# Mutating a minibinder against a HicB-like antitoxin

The target is the HicB-like antitoxin of toxin-antitoxin system domain-containing protein from unclassified Candidatus Melainabacteria.

Target sequence: MKNNKKQKVEEYLDLPYSFIVTPEEDNNKIYYVCRIAELPGCLSHGKTPVEAQKNIKDAMYDWIESALVDGYEIPKPLTESEKRITLRIPGTLETKIKLQAKNENKSLNQFIVDKLRYA

Starting binder sequence: MKLEEKKERYKEKLDKNKDPEMEKFKEELKKLIDMAEDGKKIFEAFGNLAEAAKSKKGLKILIKSAEEQLQ

Co-folded model of the target and the binder:
């Protein structure tokens, strides 16, 4: 079974990409185009905004599959972009926050991010 | 993969749809594919080609989008 590639594509389909739906006109009839902001050229369409959004999954599948075949990097959603920083902290503080993170069932990284976000 | 090989691969995807009513749209897309100067531009313009090729409306939308991206 060829589940590995299909599973990889489906993992991207569940990510929180940004949808843009715009009306367009063809021969005096209005239709809707759905685009994925992070995936250039990924488009679907429909007679209603809901139909255009329903069709975007097939377009995303095709786009992502093509990227894998062509060897292009697939952009992550903007909300999932992470930046790496390097922190120097006292060893006693490191020990303390590791214990606190463990008590909350969080990774050290998640514990630090949460503390900064809600500080 | 070389640029001309990528161009031929996308053209082959278009020719899988044998509907004669779509032929003029397919020929227009082939011209746009030939205009591309690198493989990344082809991918960004035509990455969802198989989905778009399911209907005449999809092909028309893809042509418009590709013209904007390749110009």
């Amino acid at each position: 079974m060829k589940n590995n590639k299909k599973q990889k594509v489906e993992e991207y389909l569940d990510l929180p990409y940004s949808f843009i739906v715009t009306p367009e006109e063809d021969n005096n009839k209005i239709y809707y185009v759905c685009r994925i902001a992070e995936l250039p050229g990924c488009l679907s369409h429909g007679k209603t905004p809901v139909e255009a959004q329903k069709n975007i999954k097939d377009a995303m599948y095709d786009w992502i599959e093509s990227a894998l075949v062509d060897g292009y990097e697939i952009p992550k959603p903007l909300t999932e972009s992470e930046k790496r920083i390097t922190l120097r902290i006292p060893g006693t503080l490191e020990t303390k926050i590791k214990l606190q993170a463990k008590n909350e069932n969080k990774s050290l990284n998640q514990f630090i991010v949460d503390k900064l976000r809600y500080a | 993969m070389k640029l001309e090989e990528k161009k031929e691969r996308y053209k082959e995807k278009l020719d899988k749809n044998k509907d004669p009513e779509m032929e003029k749209f397919k020929e227009e897309l082939k011209k746009l594919i030939d205009m591309a100067e690198d493989g990344k531009k082809i991918f960004e313009a035509f990455g969802n080609l198989a989905e778009a090729a399911k209907s005449k409306k999809g092909l028309k939308i893809l042509i418009k989008s590709a013209e904007e991206q390749l110009q």

Every structure and outcome here is a computational prediction, not a laboratory measurement.

## Step 1

What does Gly39His + Leu49Met do to the starting binder?

Prediction: The pair is strongly deleterious. At the start, the backbone of loop residue Gly39 hydrogen-bonds to target Tyr72, and that of Leu49, in helix 3, to target Asp62. The variant cannot be placed reliably, so neither mutation can be singled out. The starting design remains the incumbent.

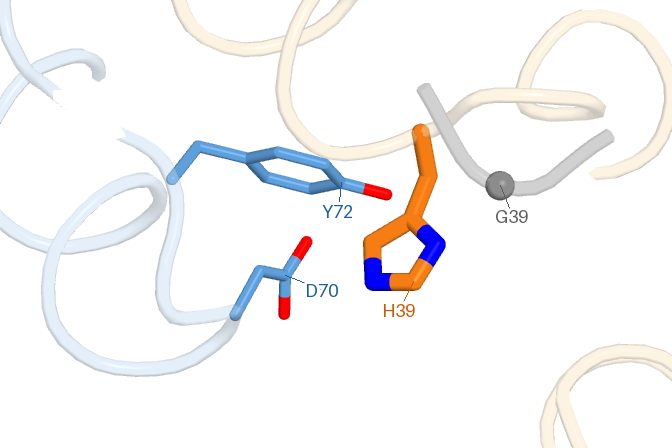
Gly39His is overlaid on the earlier pose near target Asp70 and Tyr72, with the old side chain gray, the new one orange and target residues blue. Here and below, any dashes link polar atoms that lie close in one sampled model; the discussion ignores those that don't recur across predictions.

## Step 2

How does the binder fare with Asn48Ile + Glu51Ala in helix 3?

Prediction: It is a far better predicted binder and becomes the incumbent. Asn48 hydrogen-bonds to the backbone of target Leu43 and touches Ala59 and Asp62, whereas isoleucine nestles against the target's largely nonpolar Cys42, Leu43, Ala59 and Trp63. Binder Ala51 keeps the backbone hydrogen bond to target Asp62 while removing a negative charge beside target Asp58. Better hydrophobic packing and less repulsion may both contribute.

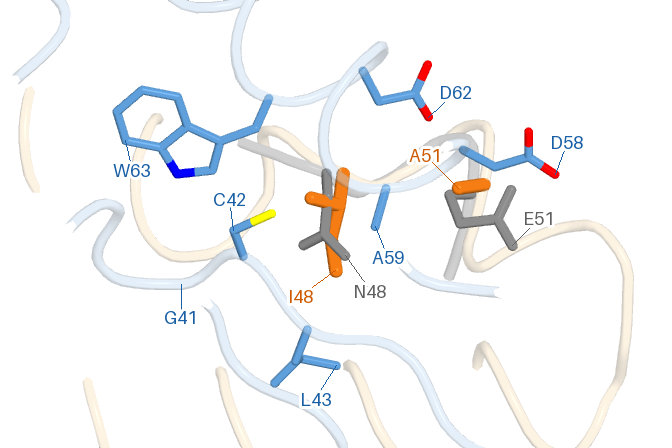
Asn48Ile + Glu51Ala appears with target Cys42, Leu43, Asp58, Ala59, Asp62 and Trp63.

## Step 3

What follows from Ala52Asn, also in helix 3?

Prediction: The mutation is strongly deleterious and is discarded. Binder Ala52 has no consistent contact with the target, and the variant's binding mode is uncertain, so the contacts do not explain the loss.

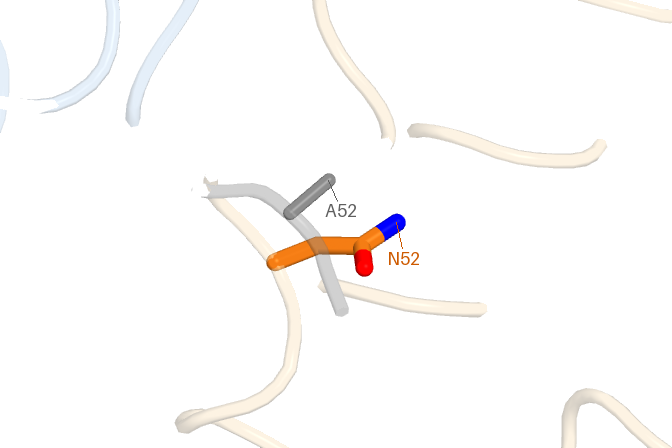
Ala52Asn is shown with no target residue near enough to draw.

## Step 4

How does the charge reversal Lys40Glu in helix 3 turn out?

Prediction: It gives a far poorer predicted binder, and the incumbent stays. Lys40 lies against target Tyr72 and hydrogen-bonds to it through the backbone. The variant has no dependable placement, but glutamate may cover the ring less well or disfavor this acidic part of the target.

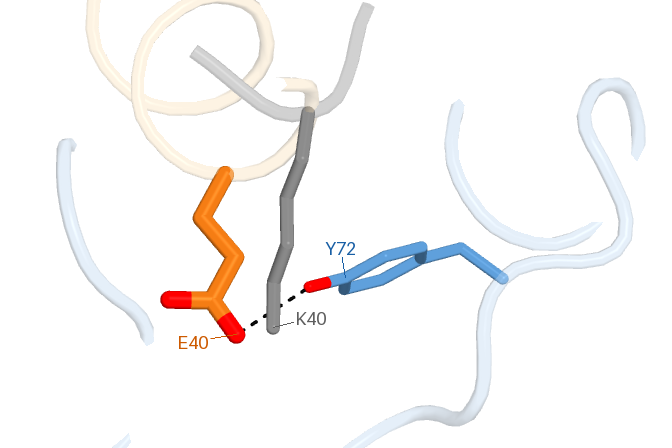
Lys40Glu is shown beside target Tyr72.

## Step 5

What happens with Ile48Ser + Ala52Asn?

Prediction: The pair is deleterious and is not kept. Binder Ser48 gives up isoleucine's packing against target Cys42, Leu43 and Trp63 for hydrogen bonds to the target backbone at Gly41 and Leu43. Binder Asn52 also bonds to that Leu43 backbone, while binder Lys54 loses its salt bridge to target Asp58. The new hydrogen bonds apparently do not repay these losses. Still, the drop is smaller than with Ala52Asn alone, perhaps because serine leaves asparagine room.

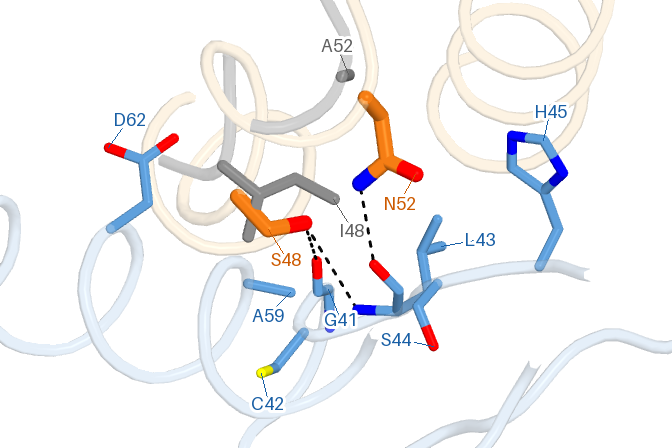
Ile48Ser + Ala52Asn appears with target Gly41, Cys42, Leu43 and Ala59.

## Step 6

What is the effect of Gly39Lys + Ile61Leu, in the loop and helix 4?

Prediction: Together they are strongly deleterious, so the incumbent stands. Target Tyr72 loses its hydrogen bonds to the binder's Gly39 backbone and Lys6. Ile61 rests on target Tyr31 and His45, whereas leucine leaves Tyr31 and meets Val33, Leu43 and His45. Either change could be responsible.

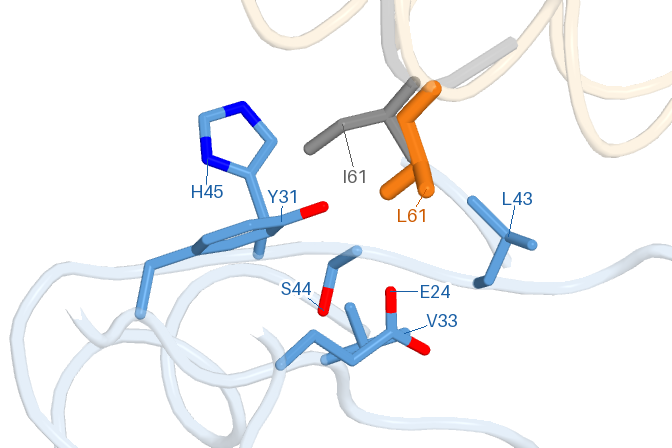
Ile61Leu is shown among target Tyr31, Val33, Leu43 and His45.

## Step 7

Where does Lys40Glu + Phe43Asn in helix 3 lead?

Prediction: The variant is a far poorer predicted binder and is dropped. In the incumbent, Lys40 touches target Tyr72, and Phe43 lies against target Trp63, Ser66, Ala67 and Tyr72. No trustworthy complex emerges for the variant. Since Lys40Glu is already very damaging alone, the pair says little about Phe43Asn.

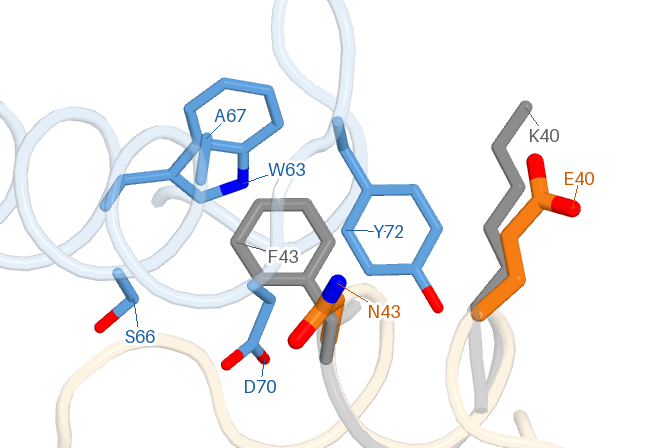
Lys40Glu + Phe43Asn is overlaid on the earlier pose near target Trp63, Ser66, Ala67 and Tyr72.

## Step 8

What does Phe43Asn do by itself?

Prediction: It is beneficial and joins the incumbent. Asparagine loses phenylalanine's contact with target Trp63 but still touches Ser66, Ala67 and Tyr72, adding hydrogen bonds to Ser66 and the Ala67 backbone. Elsewhere, binder Gln69 reaches target Gly41, while binder Gly47 and Ala50 lose backbone hydrogen bonds to the target. The small amide seems to suit polar groups that a phenyl ring can only cover.

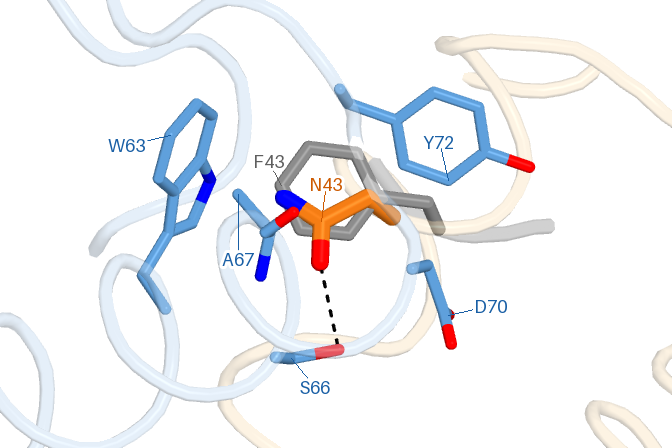
Phe43Asn appears with target Trp63, Ser66, Ala67 and Tyr72.

## Step 9

How does the binder respond to Tyr10Lys in helix 1?

Prediction: The mutation is strongly deleterious, and tyrosine stays. Binder Tyr10 hydrogen-bonds to target Ser66. The variant's placement is unresolved, but a flexible, charged lysine may be a poor substitute for a hydroxyl held on a rigid ring.

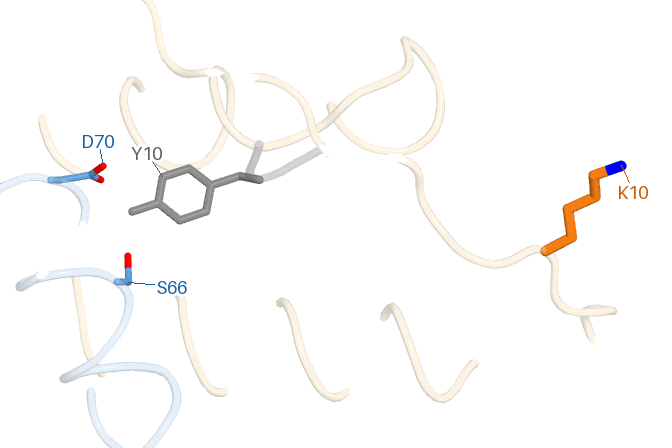
Tyr10Lys is overlaid on the earlier pose beside target Ser66 and Asp70.

## Step 10

What comes of Glu44Asp + Ile48Ser in helix 3?

Prediction: This is a far poorer predicted binder and is set aside. Asp44 touches target Pro40, as glutamate does. Ser48 hydrogen-bonds to the backbone of target Ala59 but abandons Cys42, Leu43 and Trp63, and binder Asn43 no longer presses against target Ser66. Lost nonpolar packing is a plausible cause, though aspartate may share the blame.

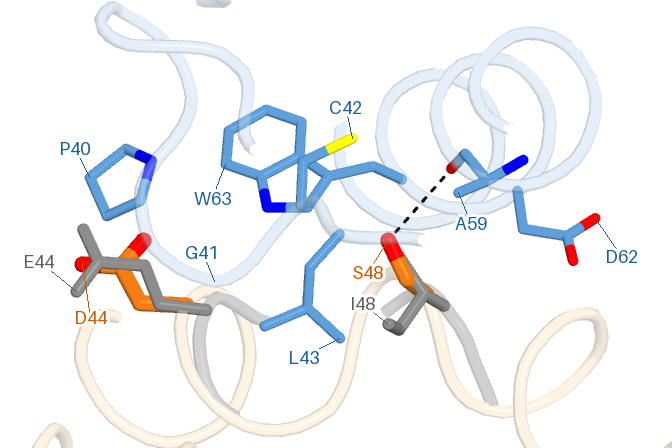
Glu44Asp + Ile48Ser appears with target Pro40, Cys42, Leu43, Ala59 and Trp63.

## Step 11

What does the loop mutation Gly39Lys do alone?

Prediction: It is deleterious, so glycine stays. The backbone hydrogen bond to target Tyr72 disappears, lysine finds no lasting partner, and binder Asn43 also leaves Tyr72. New contacts from binder Lys6 to target Asp70 and binder Glu44 to Tyr72 do not compensate. Glycine may allow a loop shape that larger residues resist.

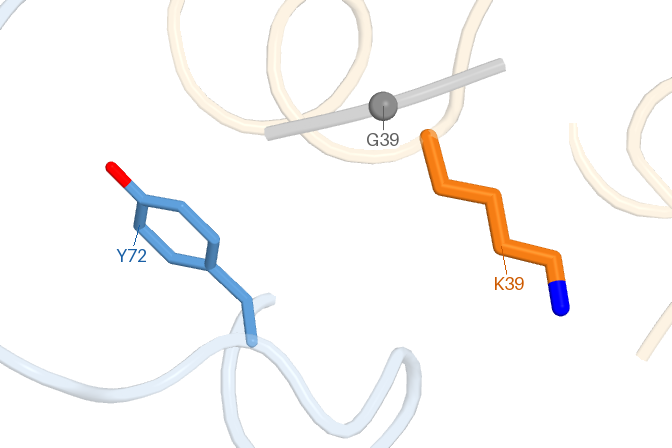
Gly39Lys is shown near target Tyr72.

## Step 12

How does Ile48Ser + Ala52Asn fare now that the binder carries Asn43?

Prediction: The pair is neutral, leaving the incumbent in place. Ser48 keeps only target Ala59 from isoleucine's packing and hydrogen-bonds to the backbone of target Gly41. Asn52 lies against target Leu43 and bonds to its backbone, while binder Lys54 again loses its salt bridge to target Asp58. Asn52 may replace some of what isoleucine supplies, but the contacts do not clearly explain the difference from step 5.

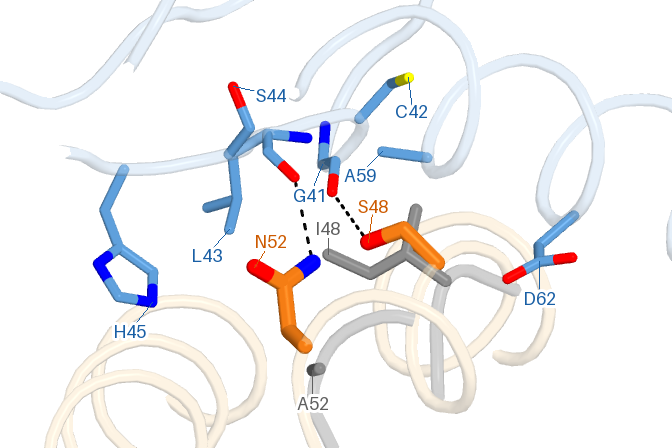
Ile48Ser + Ala52Asn is shown with target Gly41, Cys42, Leu43 and Ala59.

## Step 13

What results from Lys40Glu + Glu44Asp?

Prediction: The combination is strongly deleterious and is rejected. The incumbent's Lys40 and Glu44 touch target Tyr72 and Pro40 respectively, while the variant has no reliable bound arrangement. Given step 4, Lys40Glu could account for this without any help from aspartate.

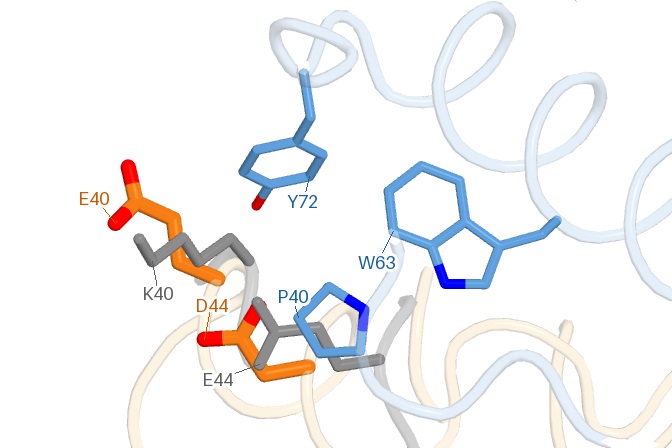
Lys40Glu + Glu44Asp appears with target Pro40, Trp63 and Tyr72.

## Step 14

What happens when Ile48Leu exchanges one isomer for another?

Prediction: The result is a far poorer predicted binder, so isoleucine remains. Ile48 fits against target Cys42, Leu43, Ala59 and Trp63, but the leucine variant cannot be positioned with confidence. Leucine is similarly hydrophobic and branches farther from the backbone, which suggests that shape matters here.

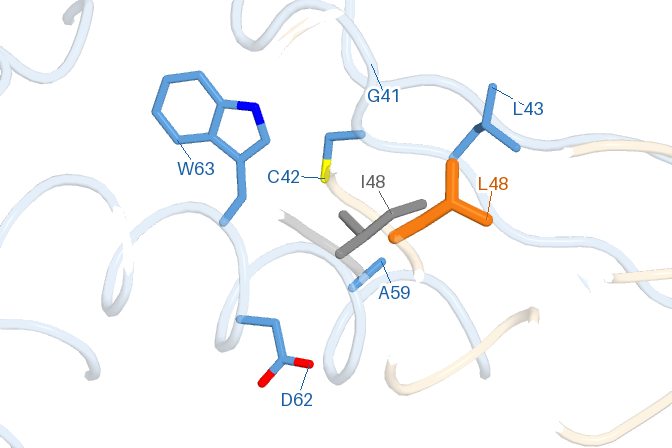
Ile48Leu is shown among target Cys42, Leu43, Ala59 and Trp63.

## Step 15

How does Ile61Arg in helix 4 affect the design?

Prediction: It is strongly deleterious and is discarded. Binder Ile61 rests on Tyr31, Leu43 and His45 in the target's strands. The variant's contacts are uncertain, but a long, charged arginine probably fits this largely nonpolar patch badly.

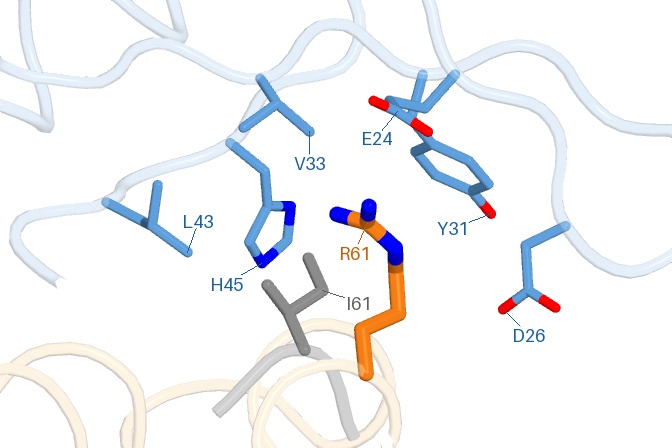
Ile61Arg appears with target Tyr31, Val33, Leu43 and His45.

## Step 16

What does Asn43Leu + Ile61Val do?

Prediction: The pair is neutral and is not carried forward. Leucine at binder position 43 trades asparagine's hydrogen bonds for renewed contact with target Trp63. The shorter Val61 keeps target Tyr31 and His45 but loses target Leu43. Other gains include a salt bridge from binder Lys13 to target Asp62. Each mutation may be tolerated, or their effects may cancel.

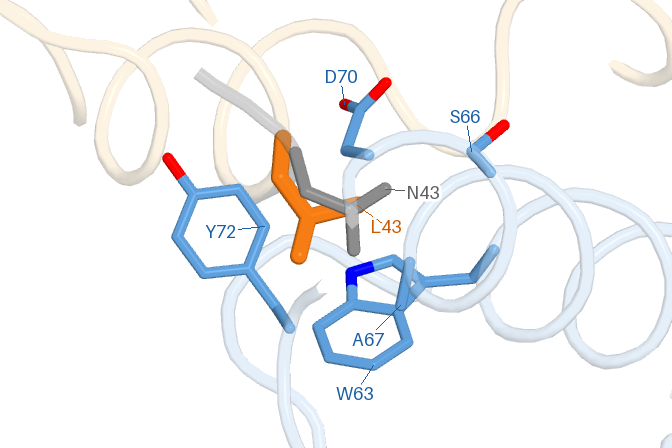
Asn43Leu is shown with target Trp63, Ser66, Ala67 and Tyr72.

## Step 17

How does Glu44Asp + Ser55Gly turn out?

Prediction: It makes a far poorer predicted binder, and the incumbent holds. Binder Glu44 touches target Pro40, while loop residue Ser55 only grazes target His45. The variant yields no dependable complex to explain the loss. Aspartate favors helices less than glutamate and glycine can loosen a loop, so either might unsettle the binder.

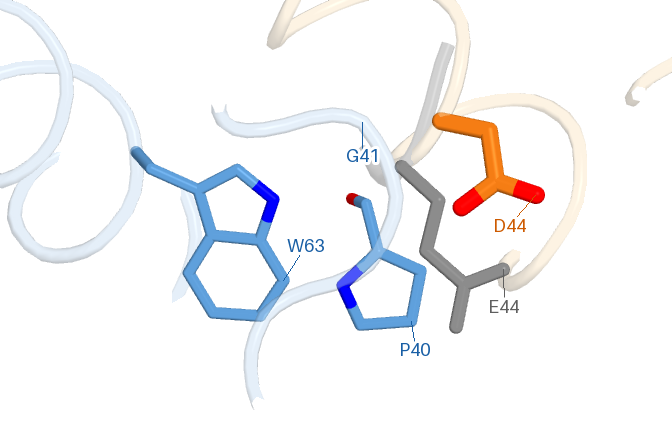
Glu44Asp appears near target Pro40, Gly41 and Trp63.

## Step 18

What is the outcome of Glu44Ile + Ile48His?

Prediction: The pair is deleterious and is left behind. Ile44 maintains the contact with target Pro40. His48 hydrogen-bonds to the backbone of target Gly41 and still touches Leu43 and Ala59, but loses Cys42 and Trp63. Binder Asn43 and Gln69 also lose packing against target Ser66 and Gly41 respectively. A looser fit may explain the decline, though neither mutation is isolated.

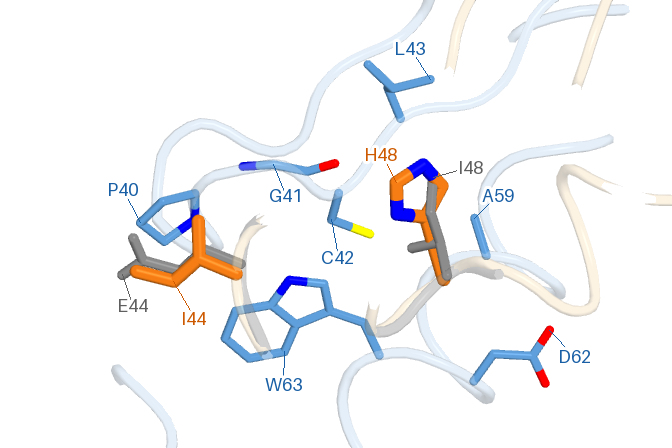
Glu44Ile + Ile48His is shown with target Pro40, Gly41, Leu43, Ala59 and Trp63.

## Step 19

What does Glu44His change?

Prediction: It is neutral, so the incumbent keeps glutamate. Histidine preserves the contact with target Pro40 and adds Trp63, while binder Asn43 loses its packing against target Ser66. A negative charge therefore seems unnecessary at binder position 44.

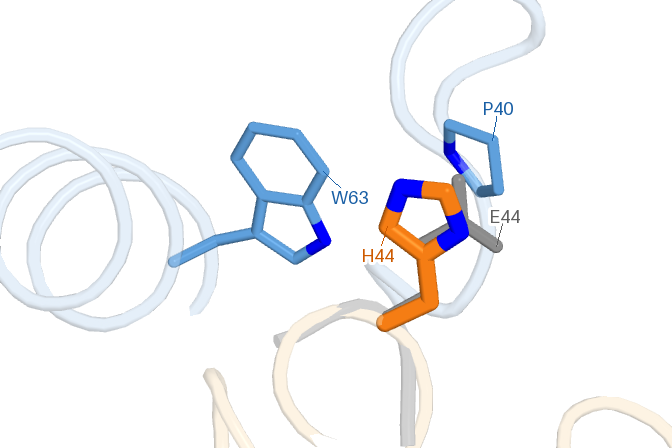
Glu44His appears beside target Pro40 and Trp63.

## What this target wants from a binder

The best design is the one from step 8, carrying Phe43Asn + Asn48Ile + Glu51Ala. It is a far better predicted binder than the start, with a confidently modelled interface.

Final binder sequence: MKLEEKKERYKEKLDKNKDPEMEKFKEELKKLIDMAEDGKKINEAFGILAAAAKSKKGLKILIKSAEEQLQ

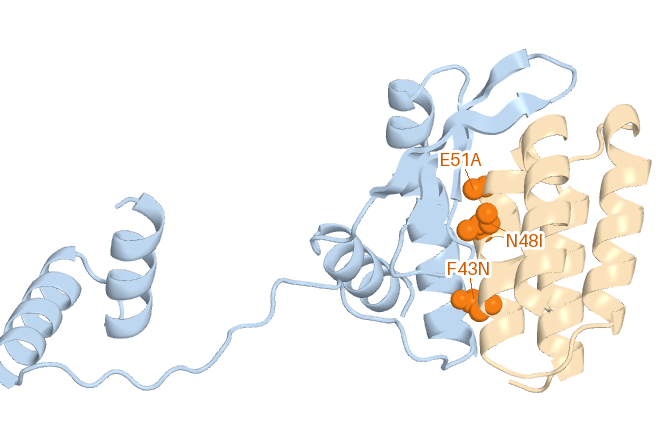
The whole final complex shows the target in pale blue and the binder in pale orange, with side chains that differ from the start as orange spheres.

The predictions favor an interface centered on binder helix 3, with isoleucine at 48 against target Cys42, Leu43, Ala59 and Trp63, and a small, uncharged alanine at 51 beside target Asp58. Their benefit is seen only jointly. Leucine at 48 is disfavored, and serine breaks even only alongside binder Asn52 and Asn43. At binder position 43, an asparagine that hydrogen-bonds to target Ser66 and Ala67 is preferred to phenylalanine, although leucine matches it when paired with Val61.

Around this center, the predictions favor keeping binder Gly39 and Lys40 at target Tyr72, binder Tyr10 at target Ser66, and a compact, beta-branched hydrophobic residue at 61 against target Tyr31 and His45. In the final model, binder Arg9 forms a salt bridge with target Asp70, Lys54 with target Asp58, and Lys57 and Lys60 with target Asp26, though no step tests them. Binder position 44 accepts glutamate or histidine against target Pro40.

The predictions argue against a larger residue at binder position 39, glutamate at 40, lysine at 10, arginine at 61, and asparagine at 52 alongside Ile48. Aspartate at 44 is also suspect, since every variant carrying it is a far poorer predicted binder, but it is never tested alone.